# A nanobody against a LysR-type helix-turn-helix protein

Let's begin with the surface our nanobody covers. It is a helical face of an HTH LysR-type domain-containing protein from a Clostridiales bacterium, where arginines and glutamates surround a small hydrophobic patch. Every structure and change in binding I describe is computed, and none is measured.

Here is the target: MYTKVRVTLRNDDCEHEGHGFGRGIELLLAGVERHGSLNRAAKEMGMAYSKAWRIIKQAEEEFHIELLSRDGPHGSTLTEEGRVLFGRYVEMLHAAEQGALAVFDKYYKDIR

And here is the starting nanobody: EVQLVESGGGLVQAGGSLRLSCVASGIKIENNMLAWYRQPPGNERDWVATIFPRSTYYADSVKGRFTVSRDNAKNTLYLQMNSLEPEDTATYYCWDYGYAIWGQGTLVTVSS

The two are predicted to dock like this:
């Protein structure tokens, strides 16, 4: 038995449910940091490039920020706003995982 | 006031090793997403490595030679650099994604 947590950031002003900022975007942005390329980040995830781009653009519209920029012929990099949101998301996810694990260990650590 | 202060830079011969430190004050870096960047003379800042709460990622150019770690008790991020090459010559910066702050940098010079 184990616990798994998902965190999604949403903008309160979003008119439809949308997808927000969740694990998919987190993994794409991590891949962009490593490779300087959204296409390579998408390939690592087994995701079509067009889907990756749509996911990024939808989050940019929901949060009114740019997550990625194109710096000439060198591909894509995270914007400073993108890096900030990415890092804050990772911190929130970790805090939630620690909270869930604490309760899980209270009731289930001896069954493991 | 929130600050990141890098230290440990200096002159080293090719093949040598250095350990850089980034001491945080005014914030706790535990569970934060942090990175090392470097700026070679006359060039833009390049990503070196990013540490997540439970994982670390490296640029291909430093993988296997550089190791990032953190000491939560000392509120300090480290960069261990081994097998240094002249192309590793740069000013090294630490970055906290969530707080959106840079350190002042520490110069590393690798001589042939």
């Amino acid at each position: 038995m184990y616990t798994k947590v998902r965190v999604t950031l949403r903008n309160d002003d979003c008119e439809h449910e949308g997808h927000g900022f969740g694990r998919g975007i987190e993994l794409l942005l991590a891949g962009v940091e490593r490779h300087g390329s959204l296409n390579r980040a998408a390939k690592e995830m087994g995701m079509a490039y067009s889907k990756a781009w749509r996911i990024i653009k939808q989050a940019e519209e929901e949060f009114h920020i740019e997550l990625l920029s194109r710096d000439g012929p060198h591909g894509s990099t995270l914007t400073e706003e993108g890096r900030v949101l990415f890092g804050r998301y990772v911190e929130m996810l970790h805090a939630a995982e620690q909270g869930a694990l604490a309760v899980f260990d209270k009731y289930y650590k001896d069954i493991r | 006031e929130v600050q990141l202060v890098e230290s440990g830079g200096g002159l080293v011969q090719a093949g040598g090793s250095l350990r850089l430190s980034c001491v945080a004050s005014g914030i706790k870096i535990e569970n934060n997403m942090l990175a090392w960047y470097r700026q070679p003379p006359g060039n833009e800042r390049d990503w070196v490595a990013t540490i997540f709460p439970r994982s670390t990622y490296y640029a291909d150019s430093v993988k296997g030679r550089f190791t990032v770690s953190r000491d939560n008790a000392k509120n300090t991020l480290y960069l261990q650099m081994n097998s240094l090459e002249p192309e590793d010559t740069a000013t090294y910066y630490c970055w906290d994604y969530g707080y959106a702050i840079w350190g002042q940098g520490t110069l590393v010079t690798v001589s042939s």

Numbering runs sequentially along each chain, with no antibody scheme. The target's patch consists of Phe86, Gly87 and Val90, and the binder's Met33 lies across it. A script chooses the substitutions, always making them on the best design so far, which I call the incumbent.

## Tyr57 to Trp

If I had to sum up the prediction for Tyr57 to Trp in a word, it would be worse. In CDR2, the tyrosine rests against the target's Arg34. Tryptophan can also stack on arginine, but here the complex cannot be placed reliably, perhaps because the ring is too large.

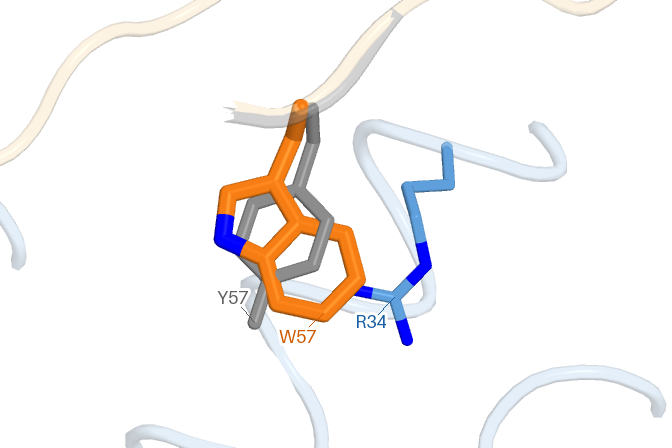
Tyr57 to Trp, laid onto the earlier pose near Arg34, with the old side chain gray, the new one orange and target residues blue. In every panel, a dashed line is a polar contact in that particular model; the description keeps to bonds found in a majority of the models.

## Gly98 to Lys

Set against the incumbent, Gly98 to Lys is predicted to underperform. This CDR3 glycine hydrogen-bonds through its backbone to the target's Arg88. With lysine, no dependable pose emerges, which may mean there is little room for a side chain.

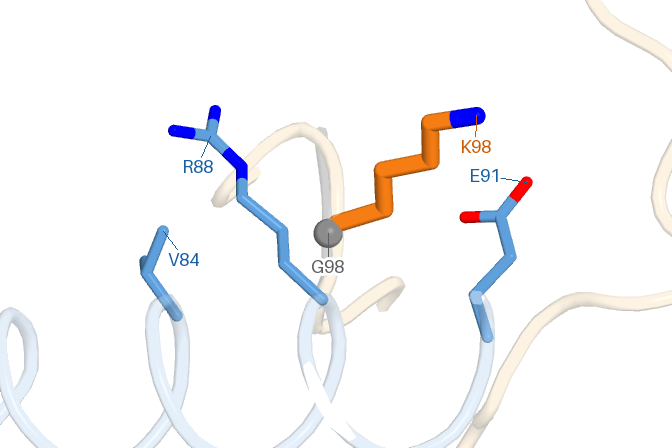
Gly98 to Lys, laid onto the earlier pose near the target's Val84, Arg88 and Glu91.

## Asn31 to Asp

With Asn31 to Asp in place, the binder is expected to bind better, and we have a new incumbent. The CDR1 asparagine leans on the target's His94 and hydrogen-bonds to it, whereas aspartate merely grazes the target's Glu91. These contacts don't explain the gain.

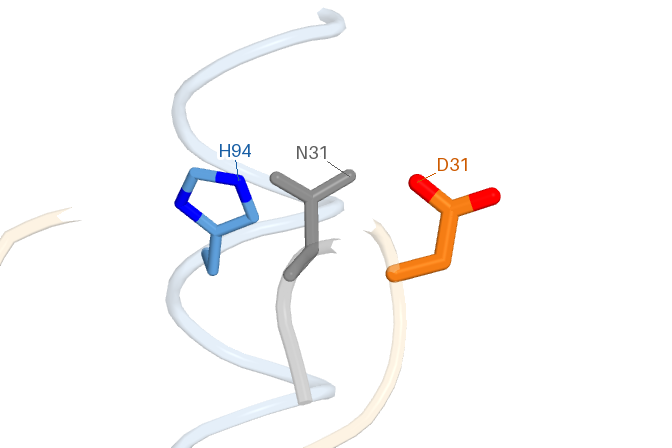
Asn31 to Asp, with the target's His94.

## Tyr97 to Phe

We try Tyr97 to Phe, and predicted binding drops sharply. The CDR3 tyrosine lies against the target's Arg83 and Gly87, while phenylalanine leaves the pose uncertain. Only a hydroxyl is removed, so I suspect it matters, although the contacts show no hydrogen bond for it.

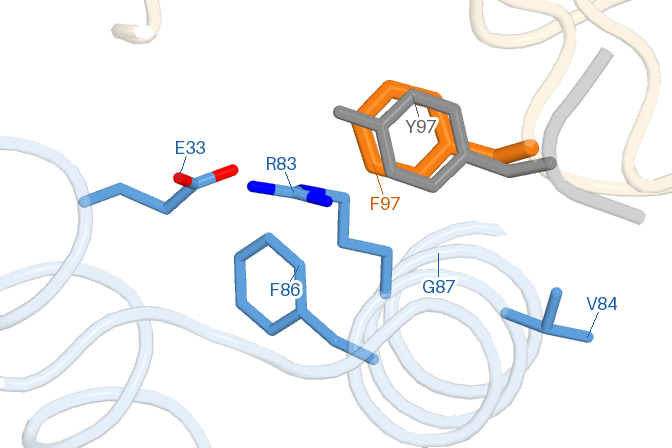
Tyr97 to Phe, among the target's Glu33, Arg83, Val84, Phe86 and Gly87.

## Asn32 to His, Gly98 to Leu, Ala100 to Pro

Together, Asn32 to His, Gly98 to Leu and Ala100 to Pro yield a binder predicted to grip far less firmly. In the incumbent, Asn32 and Ala100 brush the target's Glu91 and Val84, respectively, and Gly98 bonds to its Arg88. The variant has no trustworthy pose. Crowding or stiffening CDR3 could be responsible, but we cannot single out one substitution.

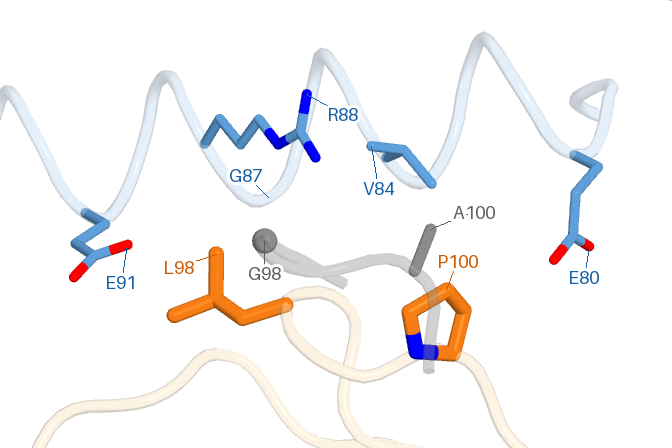
Gly98 to Leu and Ala100 to Pro, near the target's Val84, Arg88 and Glu91.

## Phe52 to Leu

In a word, the prediction for Phe52 to Leu is neutral, so the incumbent stays. Both side chains reach from CDR2 to the target's Val90, a hydrophobic contact that apparently needs no aromatic ring.

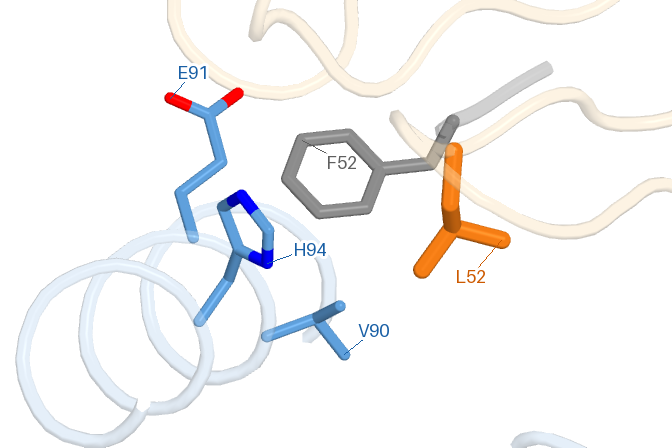
Phe52 to Leu, beside the target's Val90, Glu91 and His94.

## Asn32 to His

Asn32 to His, on its own, is predicted to outperform the incumbent and replaces it. Where asparagine only skims the target's Glu91 from CDR1, histidine presses against it and makes a hydrogen bond. A ring that donates to a carboxylate is a plausible source of the gain. The binder's Arg54 also picks up a salt bridge to the target's Glu97.

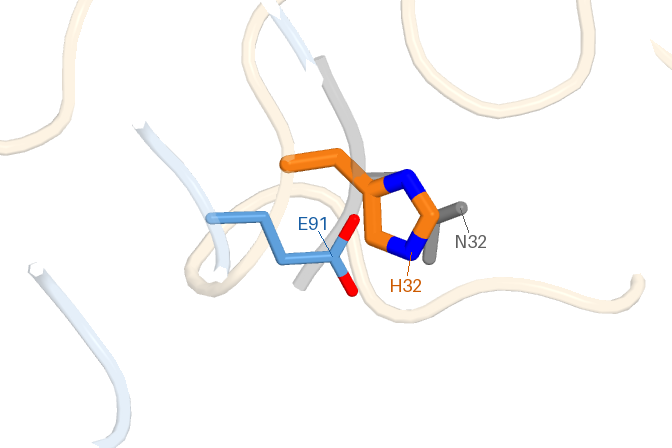
Asn32 to His, with the target's Glu91.

## Thr50 to Tyr

With Thr50 to Tyr, the binder is expected to bind much worse. The CDR2 threonine sits just within reach of the target's Glu33, and tyrosine gives no convincing pose. A light contact need not mean there is space for a large ring.

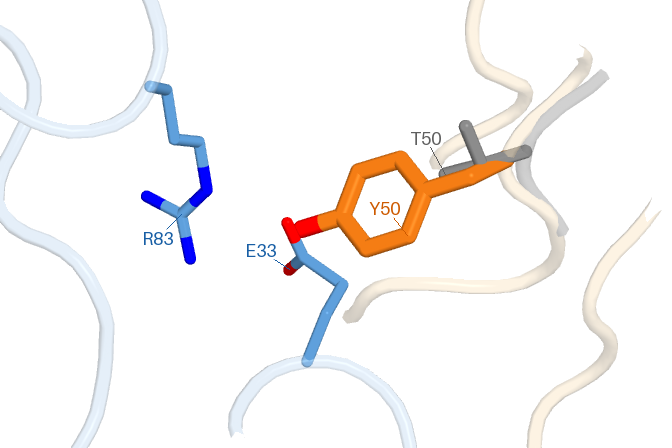
Thr50 to Tyr, laid onto the earlier pose near the target's Glu33 and Arg83.

## Phe52 to Leu, with His32 present

We try Phe52 to Leu again, and this time modelled binding rises, so we keep it. Phenylalanine here touches the target's Phe86 and Val90, and leucine retains only Val90. The binder's Tyr97 also loses Phe86, but its Asp31 now nestles against the target's His94 and hydrogen-bonds to it. Perhaps the smaller residue lets CDR1 settle. Notice that a substitution's predicted value can depend on the rest of the sequence.

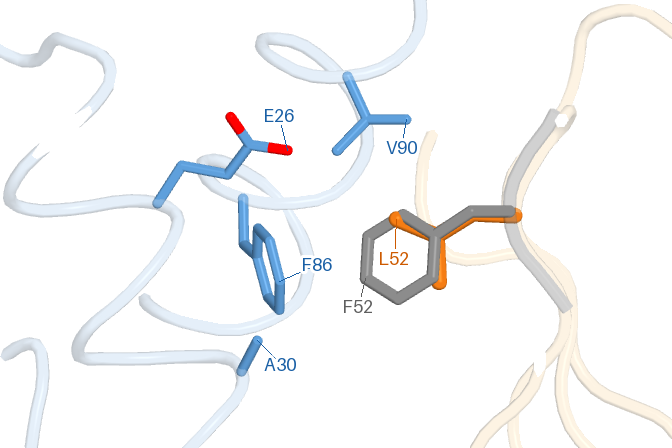
Phe52 to Leu, near the target's Ala30, Phe86 and Val90.

## Gly98 to Arg

Gly98 to Arg yields a binder predicted to hold the target far less firmly. Glycine's backbone bond to the target's Arg88 gives way to a complex with no settled pose. As with lysine, bulk may be the trouble.

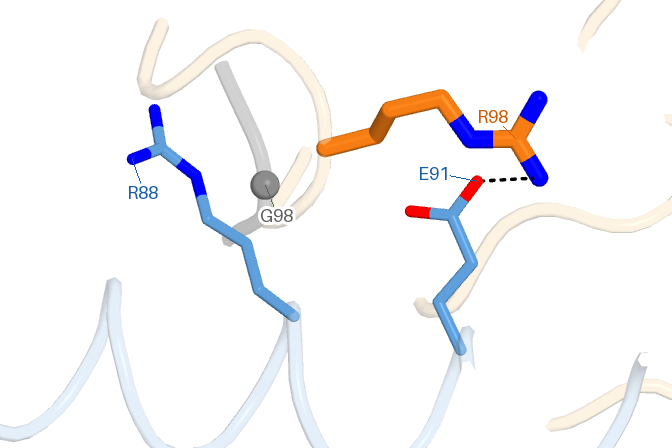
Gly98 to Arg, beside the target's Arg88 and Glu91.

## His32 to Arg, Pro53 to Gly, Tyr57 to Asp

My one word for His32 to Arg, Pro53 to Gly and Tyr57 to Asp is better, as predicted, and all three carry forward. In CDR1, arginine gives up histidine's hydrogen bond and only grazes the target's Glu91. In CDR2, glycine trades proline's packing against the target's Val90 and His94 for a faint touch on His94. Aspartate replaces tyrosine's contacts to the target's Ala30 and Arg34 with a salt bridge to Arg34.

Elsewhere, the binder's Met33 gains a backbone hydrogen bond to the target's Glu91. Its Tyr37 gains a hydrogen bond to the target's Glu33 and packing against Arg83, while its Asp31 stops leaning on His94. The charge pair is an attractive explanation, but nothing isolates it.

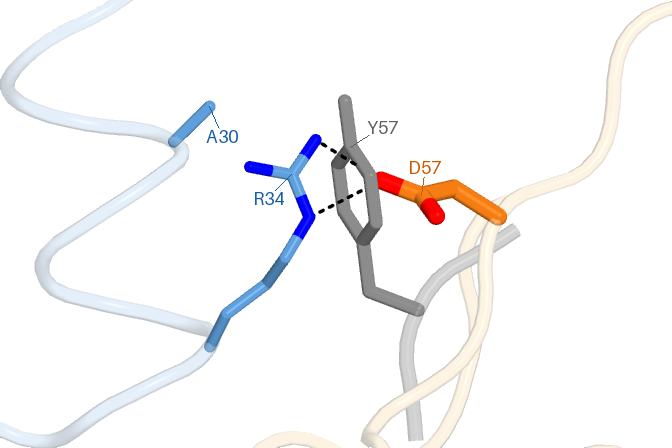
Tyr57 to Asp, with the target's Ala30 and Arg34.

## Ala100 to Gly

Ala100 to Gly is predicted to outperform the incumbent and takes its place. Either CDR3 residue makes only glancing contact with the target's Val84, but the binder's Trp95 shifts its packing from the target's Glu80 to Arg83. I infer an indirect benefit, possibly from a more flexible loop.

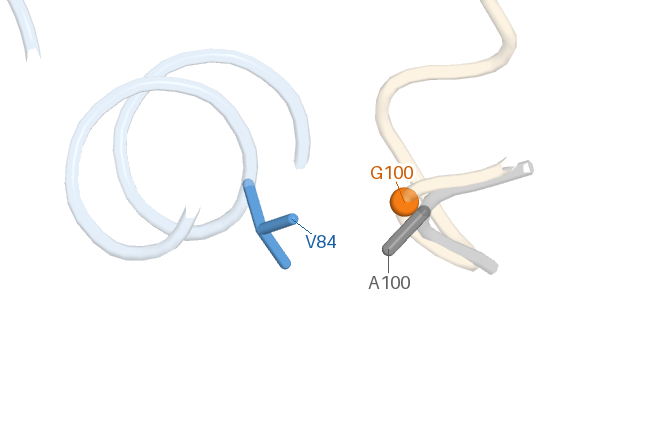
Ala100 to Gly, beside the target's Val84.

## Met33 to Lys

With Met33 to Lys in place, expected binding is much worse. From CDR1, methionine covers the target's Phe86, Gly87, Val90 and Glu91. Lysine keeps the backbone bond and all of these except Gly87. The binder's Tyr97 gains a hydrogen bond to the target's Glu33, while its Tyr37 and Leu52 lose some packing. The contacts look similar, so the likely cost is burying a charge on a hydrophobic patch.

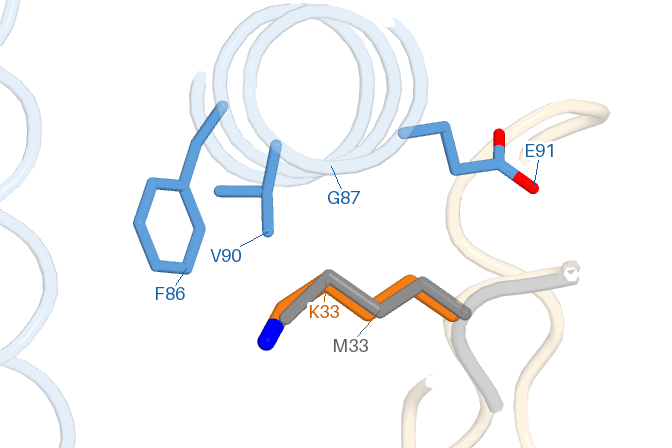
Met33 to Lys, against the target's Phe86, Gly87, Val90 and Glu91.

## Gly98 to Asp

We try Gly98 to Asp, and computed binding falls steeply. You might expect an acid to suit the target's Arg88, glycine's backbone partner, yet no reliable pose appears. Both signs of charge now fare poorly, which points toward size or backbone shape.

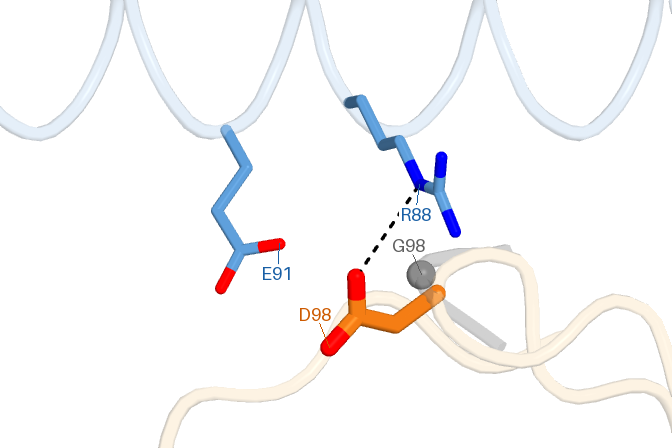
Gly98 to Asp, beside the target's Arg88 and Glu91.

## Leu52 to Ser, Asp57 to Tyr, Trp95 to Met

Leu52 to Ser, Asp57 to Tyr and Trp95 to Met yield a binder predicted to grip far more weakly. Leucine contacts the target's Val90, Glu91 and His94, but serine hardly reaches Val90. Tyrosine loses the salt bridge to the target's Arg34 and finds no steady partner. Tryptophan rests on the target's Arg83 and Val84, whereas methionine just skims Arg83.

New bonds from the binder's Arg32 to the target's Glu91, and from its Tyr97 to the target's Glu33, evidently don't compensate. With three sites weakened together, we cannot apportion the loss.

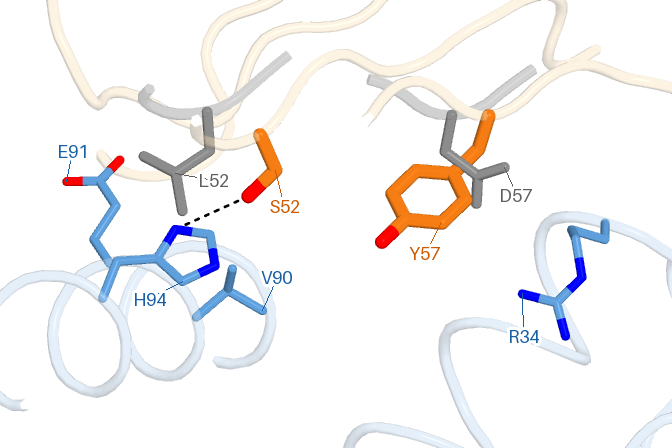
Leu52 to Ser and Asp57 to Tyr, near the target's Arg34, Val90, Glu91 and His94.

## Gly98 to Pro

Summed up briefly, the prediction for Gly98 to Pro is far worse. The backbone hydrogen bond to the target's Arg88 survives, so that bond alone is not enough. Proline adds bulk and restricts the backbone, and either could strain the loop.

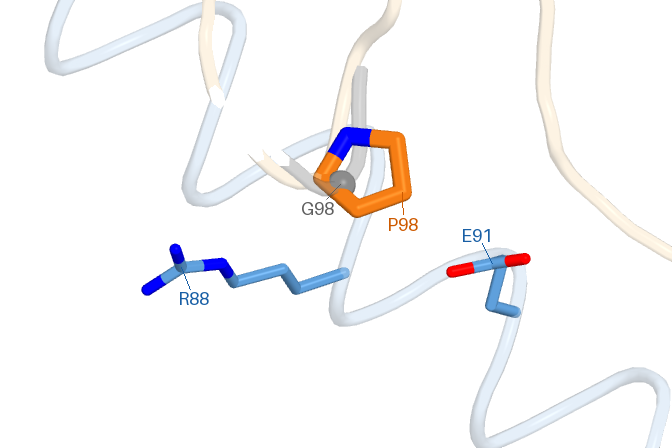
Gly98 to Pro, with the target's Arg88 and Glu91.

## Tyr99 to Arg

Tyr99 to Arg is predicted to roughly match the incumbent, which stays. Both residues make only marginal contact from CDR3 with the target's Arg88, which may be why even a like charge is tolerated.

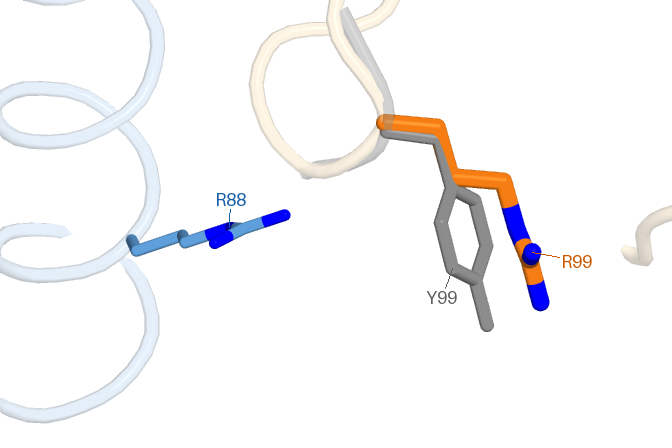
Tyr99 to Arg, near the target's Arg88.

## Gly98 to Arg, with Gly100 present

With Gly98 to Arg in this later incumbent, the binder is expected to bind worse. Arginine now keeps the backbone bond to the target's Arg88 and adds a salt bridge to its Glu91. However, the binder's Met33 and Leu52 lose their hold on Glu91, and its Glu44 comes close to the target's like-charged Asp71. The new bridge seems to displace more useful contacts.

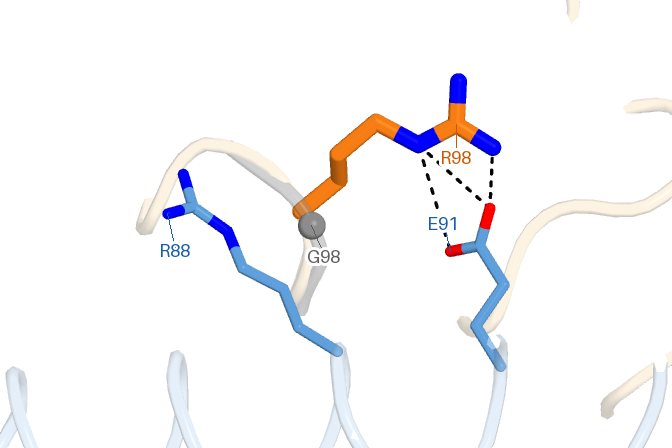
Gly98 to Arg, alongside the target's Arg88 and Glu91.

## Tyr97 to Glu

We try Tyr97 to Glu, and predicted binding plunges. Tyrosine spans the target's Arg83, Phe86 and Gly87, while glutamate leaves the pose unresolved. Since phenylalanine also fares badly, this site probably wants both the ring and its hydroxyl.

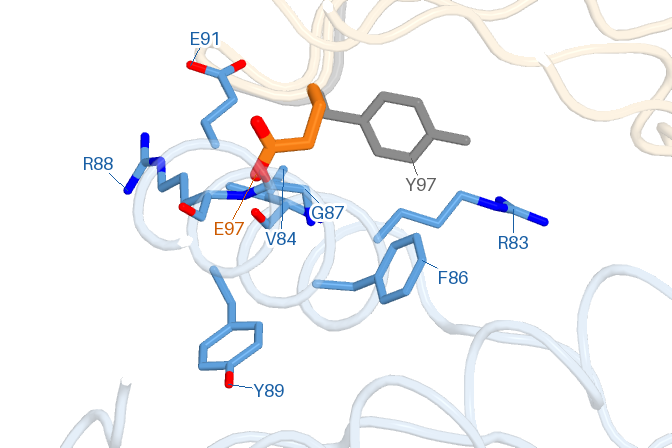
Tyr97 to Glu, laid onto the earlier pose near the target's Arg83, Phe86, Gly87 and Arg88.

## What this target wants

The best design overall is the one that introduces Gly100, and it also carries Asp31, Arg32, Leu52, Gly53 and Asp57. Its modelled interface is confident, and it is predicted to bind far better than the starting nanobody.

Here is its sequence: EVQLVESGGGLVQAGGSLRLSCVASGIKIEDRMLAWYRQPPGNERDWVATILGRSTDYADSVKGRFTVSRDNAKNTLYLQMNSLEPEDTATYYCWDYGYGIWGQGTLVTVSS

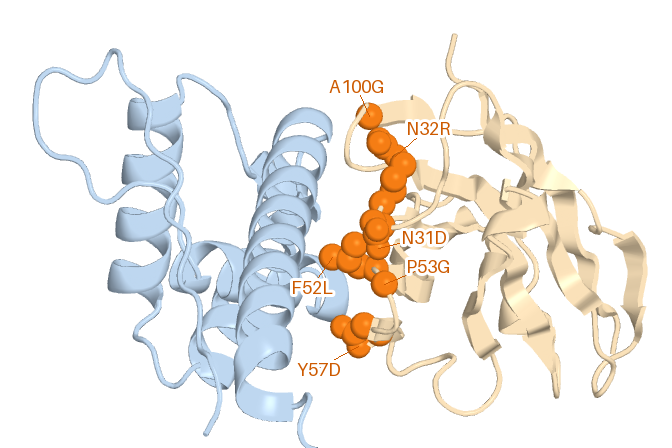
The final complex, with the target pale blue, the binder pale orange and side chains that differ from the start as orange spheres.

At the centre, the predictions favor uncharged packing: the binder's Met33 over the target's Phe86, Gly87 and Val90, its Leu52 against Val90 and His94, and its Tyr97 across Arg83, Phe86 and Gly87.

Around that centre, the favored design pairs its Asp57 with the target's Arg34 and rests its Trp95 on Arg83 and Val84, though neither is tested alone. Its framework contributes too, without being varied. Tyr37 hydrogen-bonds to the target's Glu33 and Arg83, Trp47 lies against the target's Glu33 and Arg34, and Trp102 bonds to the target's Glu80.

In CDR3, the predictions favor glycine at 100 and especially at 98, where the backbone meets the target's Arg88. They argue against any of the side chains tried at binder position 98, a large ring at 50, tryptophan at 57, lysine at 33, and phenylalanine or glutamate at 97. For all the charges on this surface, they favor adding a salt bridge only where the central packing stays intact.